The target is Ethyl tert-butyl ether degradation EthD, from an unclassified Microbacterium.

Target sequence: MSDTEVKGLLMVQMEVAPEDVAELDAWYWEEHIPERLACPGFLSARRFQMADGSPKFVALYELDGIGALETSEYRHVIENSTARTKAVGRMATITRVEYVELHDPAPQGEPAAP

Starting nanobody (VHH), numbered sequentially along the chain: QVKLQESGGGLVQPGGSLRLSCASSVPVSSLITMGWYRQAPGKQRELVAGISRRGRTKYADSVKGRFTISRDDAKNTVFLQMNSLTTEDTAVYYCNALYRENGIIKMYWGQGTQVTVSS

The predicted pose of the binder on its target:
């Protein structure tokens, strides 16, 4: 199988009221990240908070390719979100952006992969 | 790297019970979550049960009241007790776990164990 598709990145930023931070965090760890990383093509996740400590968070998902966002498995979890996920959606301001990985120029004479 | 090994699958009659085990190569207390998924032939893999580090559990609607997930930190093992089995429960069952290393969170899967519910 060819793996020539460039990698992708899904960025999801969520801002919540301070009193909702604990539930946002619990939901991410207990439900959302496991659900996403169980989808084909979701390789890893990292989470960050705004450096000033405000209740604004970003989750970064490394994707095997942007096509990971078009699989039937991903579509299923999006279309069948849990009541908990819907509640998080109501409490958060969400920004979602998709990126493709940029490549360095290939070294001249790069050897063929075995 | 986290290695997960399932055991306890097999053939069982409808109405019967099985207990699946998933042994972890790292302390289960160091995992973010552990869970069980299943996949029947021709179907998508689906969540069956999950358990968090703090012990919060979740279940698919189709198994609530019949299945119980638990963990034993001393044995580095997560269990799935499956009661009142029906033919609809026939599938390969996979253990999985979330693990964070150097700020990066990845999912790890076992190789699966077959559960067959048949007369």

All structures and effects on binding here are computed predictions, presumably reasonable guesses, and none has been measured.

## Round 1: K58H

Judged against the starting design, which is the first parent, K58H is predicted to confer greatly diminished binding. Binder K58, in CDR2, forms a salt bridge with E31 on a target helix. With histidine, the model cannot place the binder reliably. Histidine is shorter and mostly uncharged at neutral pH, so it probably lacks both the reach and the charge to pair with the glutamate. The mutation is dropped.

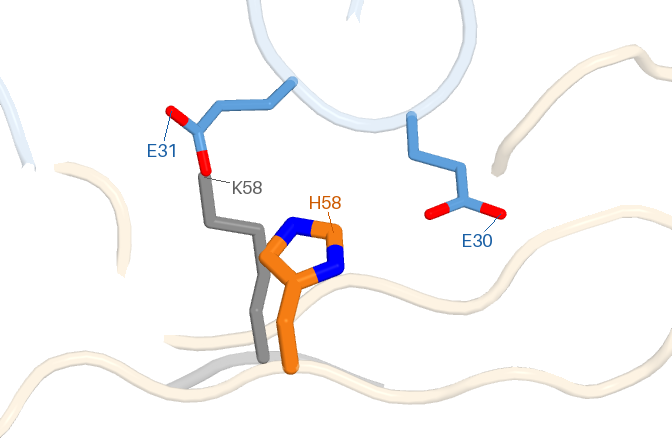
Binder K58H near target E30 and E31, with the old side chain in gray, the new one in orange and the target's residues in blue. These views use one predicted model apiece and draw its polar contacts as dashes; a bond that most other predictions lack is treated as absent in the text.

## Round 2: T33D and S52K

Carrying T33D and S52K, the nanobody is probably a much weaker binder than the parent. Binder T33, in CDR1, only grazes target W29, E30 and P34, while S52, in CDR2, just brushes E30. The variant has no dependable docking position. An aspartate could repel E30 and a lysine could be too long for the space, but the two effects cannot be separated. Neither mutation is kept.

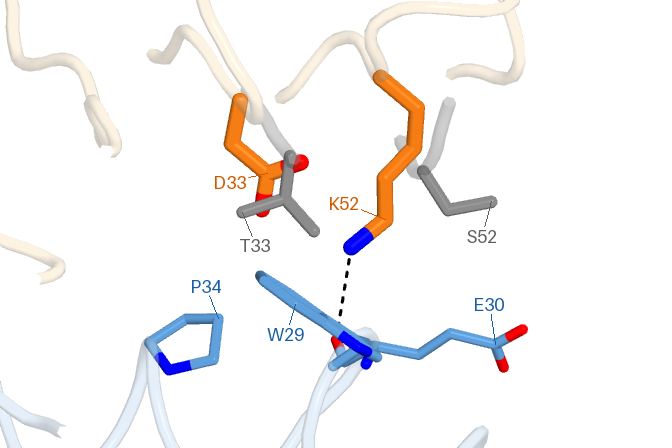
Binder T33D and S52K, with target W29, E30 and P34.

## Round 3: K58R

For K58R, predicted target affinity is similar to the parent's. In place of the lysine's salt bridge, the arginine lies against target E31 and hydrogen bonds to the backbone of E30. It remains long and positively charged, which probably suits this acidic patch about equally well. The parent keeps K58.

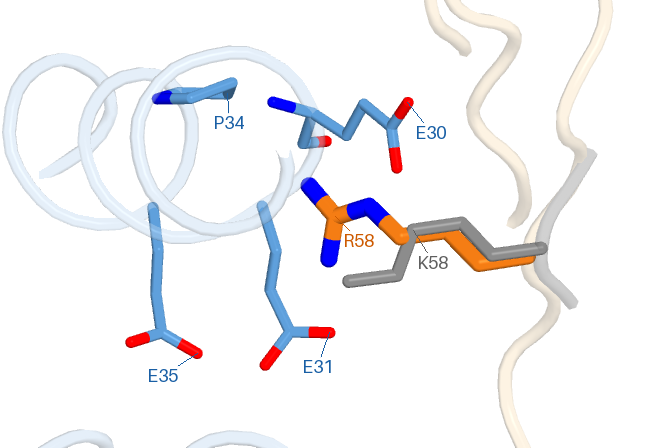
Binder K58R, with target E30, E31, P34 and E35.

## Round 4: R56Q, K58N and L98E

Introducing R56Q, K58N and L98E sharply decreases predicted affinity. In the parent's CDR2, R56 forms a salt bridge with target E30, although it also lies near the like-charged R84, and K58 pairs with E31. Binder L98, in CDR3, rests on target I33, P34 and L37.

No trustworthy complex emerges for the variant. It removes the positive partners of both glutamates and brings a negative charge to a hydrophobic surface, and any of these changes could be responsible. All are dropped.

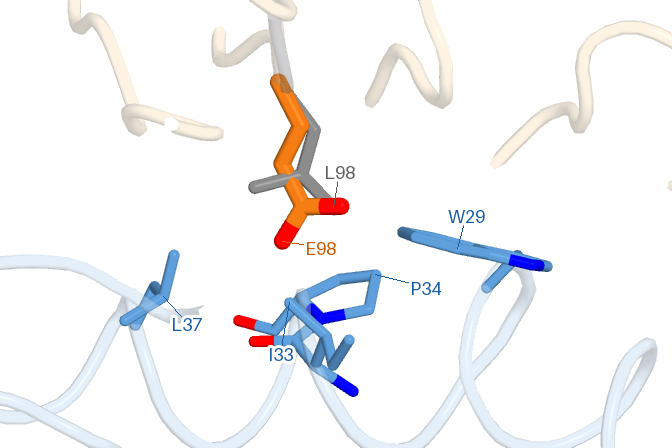
Binder L98E, with the variant laid onto the parent's pose, beside target W29, I33, P34 and L37.

## Round 5: E101S and M107L

Judged against the parent, E101S with M107L confers improved binding in the model. Both lie in CDR3. Position 101 has no consistent contact with the target as either residue. Binder M107 covers target P34, L37 and A38, and the leucine retains L37 and A38. Elsewhere, binder T33 settles against target E30, and L98 loses touch with L37.

The contacts do not clearly explain the gain. Leucine is less flexible than methionine, and losing a negative charge may help near an acidic target surface, but neither mutation is tested alone. Both are carried into the new parent.

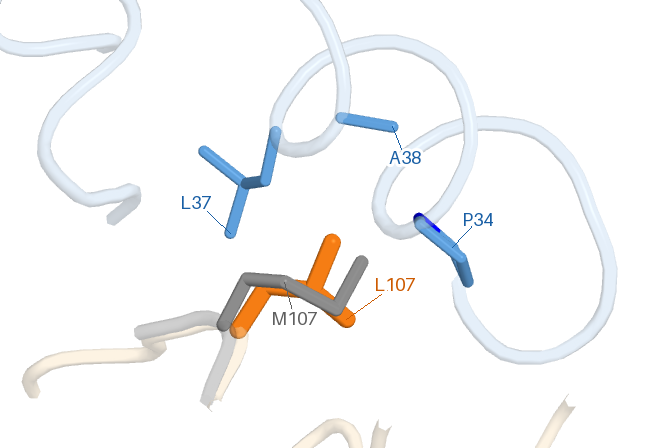
Binder M107L, with target P34, L37 and A38.

## Round 6: S52D and G103L

With S52D and G103L, the nanobody is expected to bind far more weakly than the parent. Binder S52 now sits against target E30, and G103, in CDR3, lightly touches A45 and R46 on a target strand. The model finds no convincing binding mode for the variant. Aspartate would put a negative charge next to E30, while leucine could crowd the strand or restrict a backbone shape that glycine allows. Either may be the cause, and the parent stands.

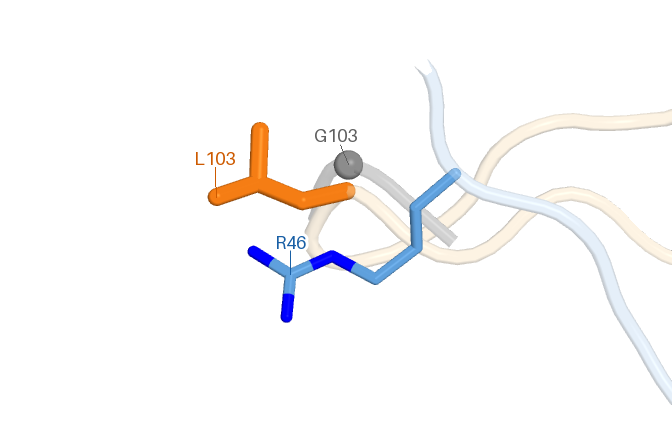
Binder G103L, with target R46.

## Round 7: R53V, K58R and I105Y

The variant with R53V, K58R and I105Y has higher predicted affinity than the parent. Position 53, in CDR2, makes no lasting target contact before or after. Binder R58 keeps the salt bridge with target E31 and also packs against that residue. In CDR3, Y105 preserves the isoleucine's contacts with target I33 and A45, including the backbone-to-backbone hydrogen bond with A45, but gives up W29. Binder framework residue Q44 gains packing on target S72, while binder S52 loses its contact with E30.

K58R alone made no predicted difference in round 3, and the contacts do not single out a source for the gain. All three mutations pass into the new parent.

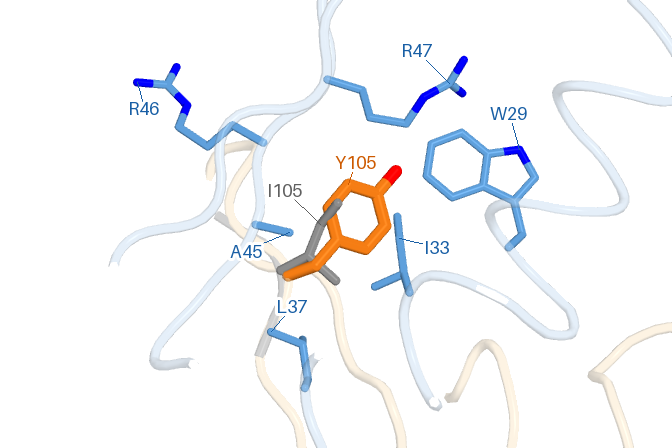
Binder I105Y, with target W29, I33, L37, A45, R46 and R47.

## Round 8: I104V

Introducing I104V leaves computed affinity essentially unchanged. Both side chains lie against target R46 at this CDR3 position. Valine is branched and hydrophobic like isoleucine, so the extra carbon seems to add little. The parent keeps I104.

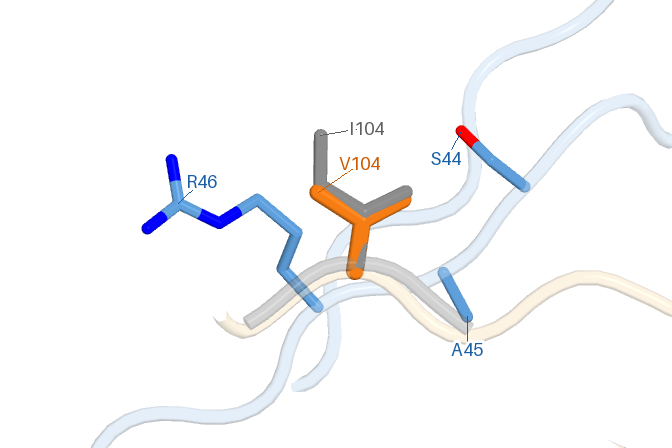
Binder I104V, with target S44, A45 and R46.

## Round 9: R58E and Y105L

Compared with the parent, R58E with Y105L is predicted to confer much poorer binding. At binder position 58, the salt bridge with target E31 gives way to a pair of neighbouring negative charges. Binder L105 holds on to target I33, A45 and the backbone hydrogen bond, and adds W29. Binder S52 also returns to E30.

Since the leucine preserves the contacts at its position, the charge reversal is the likelier cause, though this round does not isolate it. Both mutations are discarded.

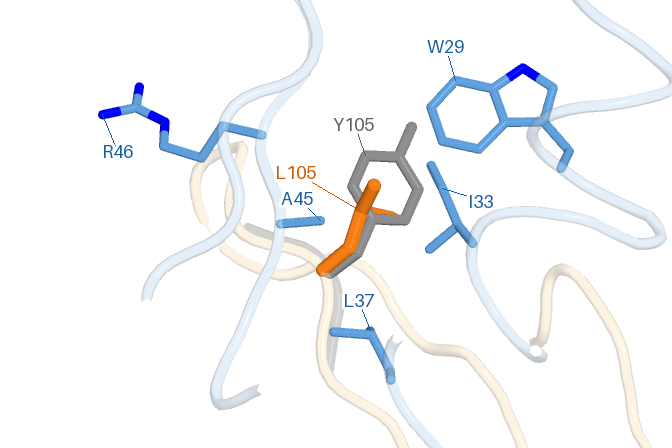
Binder Y105L, with target W29, I33, L37, A45 and R46.

## Round 10: Y105P

Carrying Y105P, the nanobody is probably a far weaker binder than the parent. The proline touches target W29 and A45 but loses the tyrosine's contact with I33. A backbone hydrogen bond with A45 survives in the model. Proline, however, has no amide hydrogen and constrains the backbone, so it likely fits poorly alongside a target strand, as well as covering less of the hydrophobic surface. The parent keeps Y105.

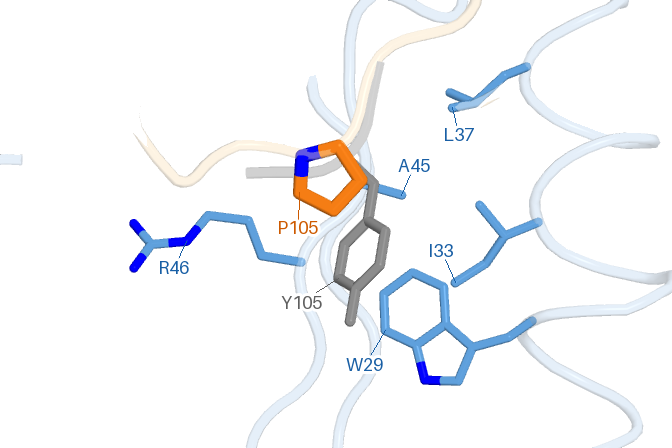
Binder Y105P, with target W29, I33, L37, A45 and R46.

## Round 11: R56H, R58N and I104E

For R56H, R58N and I104E together, modelled affinity is lower than the parent's. Binder H56 still lies on target E30 and trades the salt bridge for a hydrogen bond to R84, which removes a like-charge pairing. N58 loses E31 and finds no regular partner. Binder E104 stays against target R46 and adds packing and a hydrogen bond with S44, but comes close to the negatively charged E62. Binder S52 regains E30, and N102 makes a backbone hydrogen bond with R46.

The new hydrogen bonds apparently do not make up for the lost salt bridges and the added repulsion, although each mutation's share is unknown. None is kept.

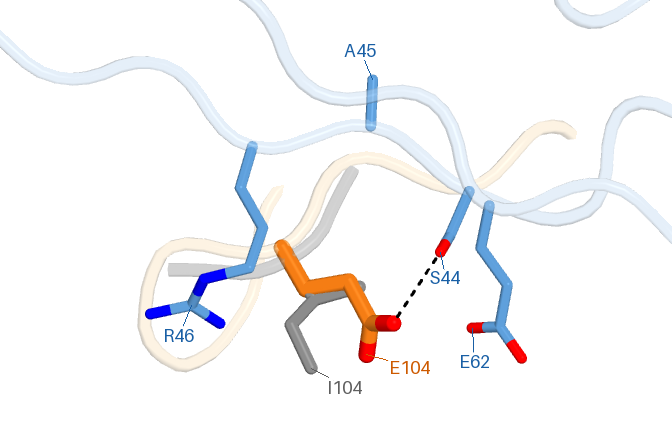
Binder I104E, with target S44, A45, R46 and E62.

## Round 12: L98I

Introducing L98I causes a large fall in predicted affinity. Binder L98 sits on target I33 and P34, whereas the isoleucine sits on P34 and L37. Binder Q44 also loses its packing on target S72. The two side chains are equally large and similarly hydrophobic, so shape is the probable issue: branching closer to the backbone may keep isoleucine from reaching I33 and shift how the binder sits. L98 stays.

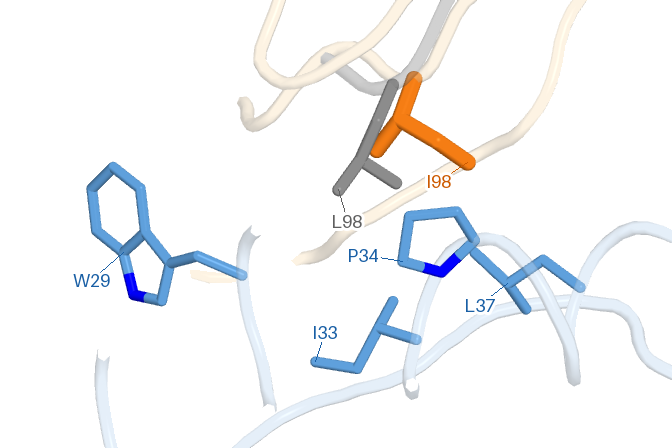
Binder L98I, with target W29, I33, P34 and L37.

## Round 13: Y105R

Judged against the parent, Y105R is expected to weaken binding severely. The arginine keeps the contact with target I33 and the backbone hydrogen bond with A45, but no longer packs against A45. It probably pays a price for bringing a charged group into a largely nonpolar site, and the backbone bond alone does not seem to be enough. The mutation is dropped.

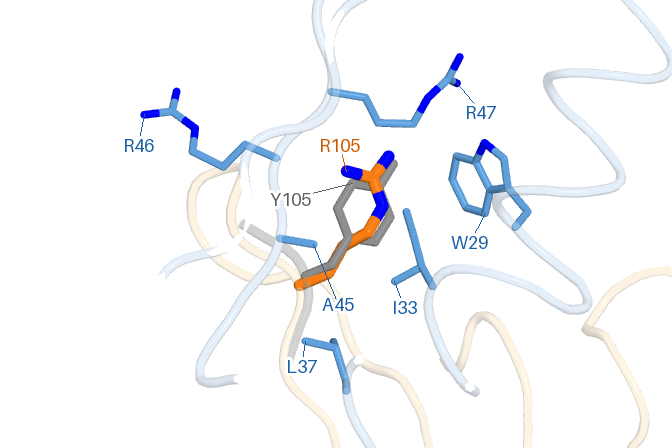
Binder Y105R, with target W29, I33, L37, A45, R46 and R47.

## Round 14: Y105I

With Y105I, which restores the starting residue, the nanobody probably binds about as well as the parent. Isoleucine keeps target I33, A45 and the backbone hydrogen bond, and regains W29. The site appears to accept either an aromatic or an aliphatic side chain that covers both I33 and A45. This also suggests that the tyrosine is not what drives the predicted gain in round 7. The parent retains Y105.

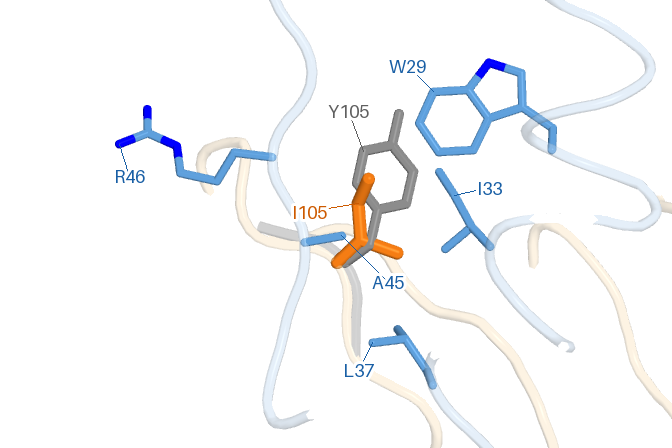
Binder Y105I, with target W29, I33, L37, A45 and R46.

## Round 15: R58L

The R58L variant has lower predicted affinity than the parent. Leucine still lies against target E31 but cannot form the salt bridge. Packing alone therefore seems insufficient, in line with the other uncharged or acidic residues tried at this position. R58 stays.

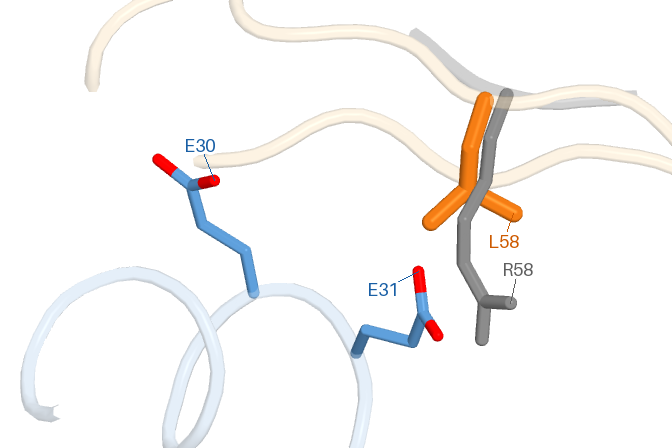
Binder R58L, with target E30 and E31.

## Round 16: I32L

Introducing I32L increases predicted affinity over the parent. This CDR1 residue rests on target W29 both before and after, and the visible changes are in CDR2. Binder S52 gains packing and a hydrogen bond with target E30, and R54 takes over the salt bridge to E30 from R56. Leucine's different shape may let the neighbouring loop settle more favorably around that glutamate. The mutation is kept.

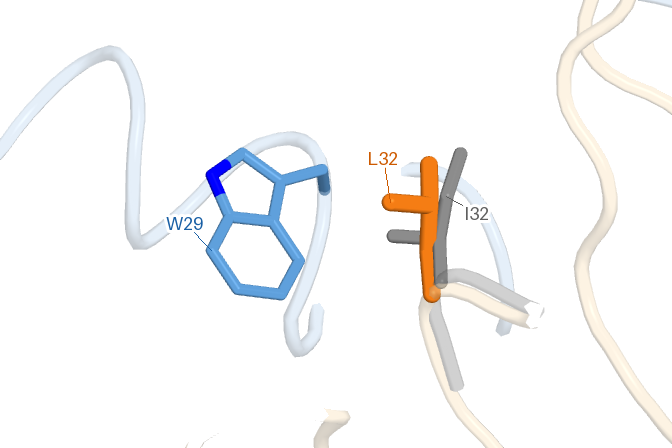
Binder I32L, with target W29.

## The final design

The round 16 variant is the best overall and is predicted to bind far better than the starting design, with a confidently modelled interface. It carries I32L, R53V, K58R, E101S, I105Y and M107L.

Final sequence: QVKLQESGGGLVQPGGSLRLSCASSVPVSSLLTMGWYRQAPGKQRELVAGISVRGRTRYADSVKGRFTISRDDAKNTVFLQMNSLTTEDTAVYYCNALYRSNGIYKLYWGQGTQVTVSS

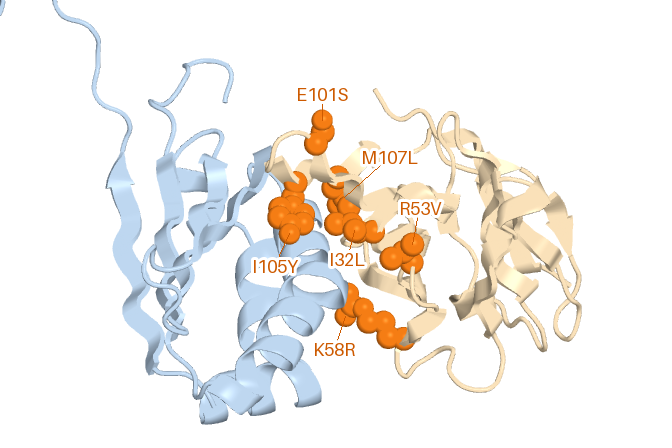
The whole final complex, with the target in pale blue, the binder in pale orange and the side chains that differ from the start as orange spheres.

## What the predictions favor

At the target's acidic E30 and E31, the predictions favor long, positive side chains from CDR2. Binder position 58 does best as arginine or lysine, facing E31. E30 is met by a salt bridge from R54, a hydrogen bond from S52 and packing from T33 and R56. Variants that put a charge at 33 or 52 fare badly, though always in company with another mutation.

On the target's nonpolar surface, shape matters along with hydrophobicity. The favored arrangement has binder L32 on W29, L98 on W29, I33 and P34, and L107 on P34, L37 and A38. Framework residues Y37 and W109 also cover target A38, and binder Q44 hydrogen bonds to target S72.

Along the target strand, binder position 105 needs a backbone hydrogen bond to A45 together with a side chain, such as tyrosine or isoleucine, that covers I33 and A45. Position 104 accepts isoleucine or valine against target R46, and binder K106 lies on target S44.

The changes to avoid, on these predictions, are loss or reversal of the positive charge at 58, proline or arginine at 105, and even the conservative swap to isoleucine at 98.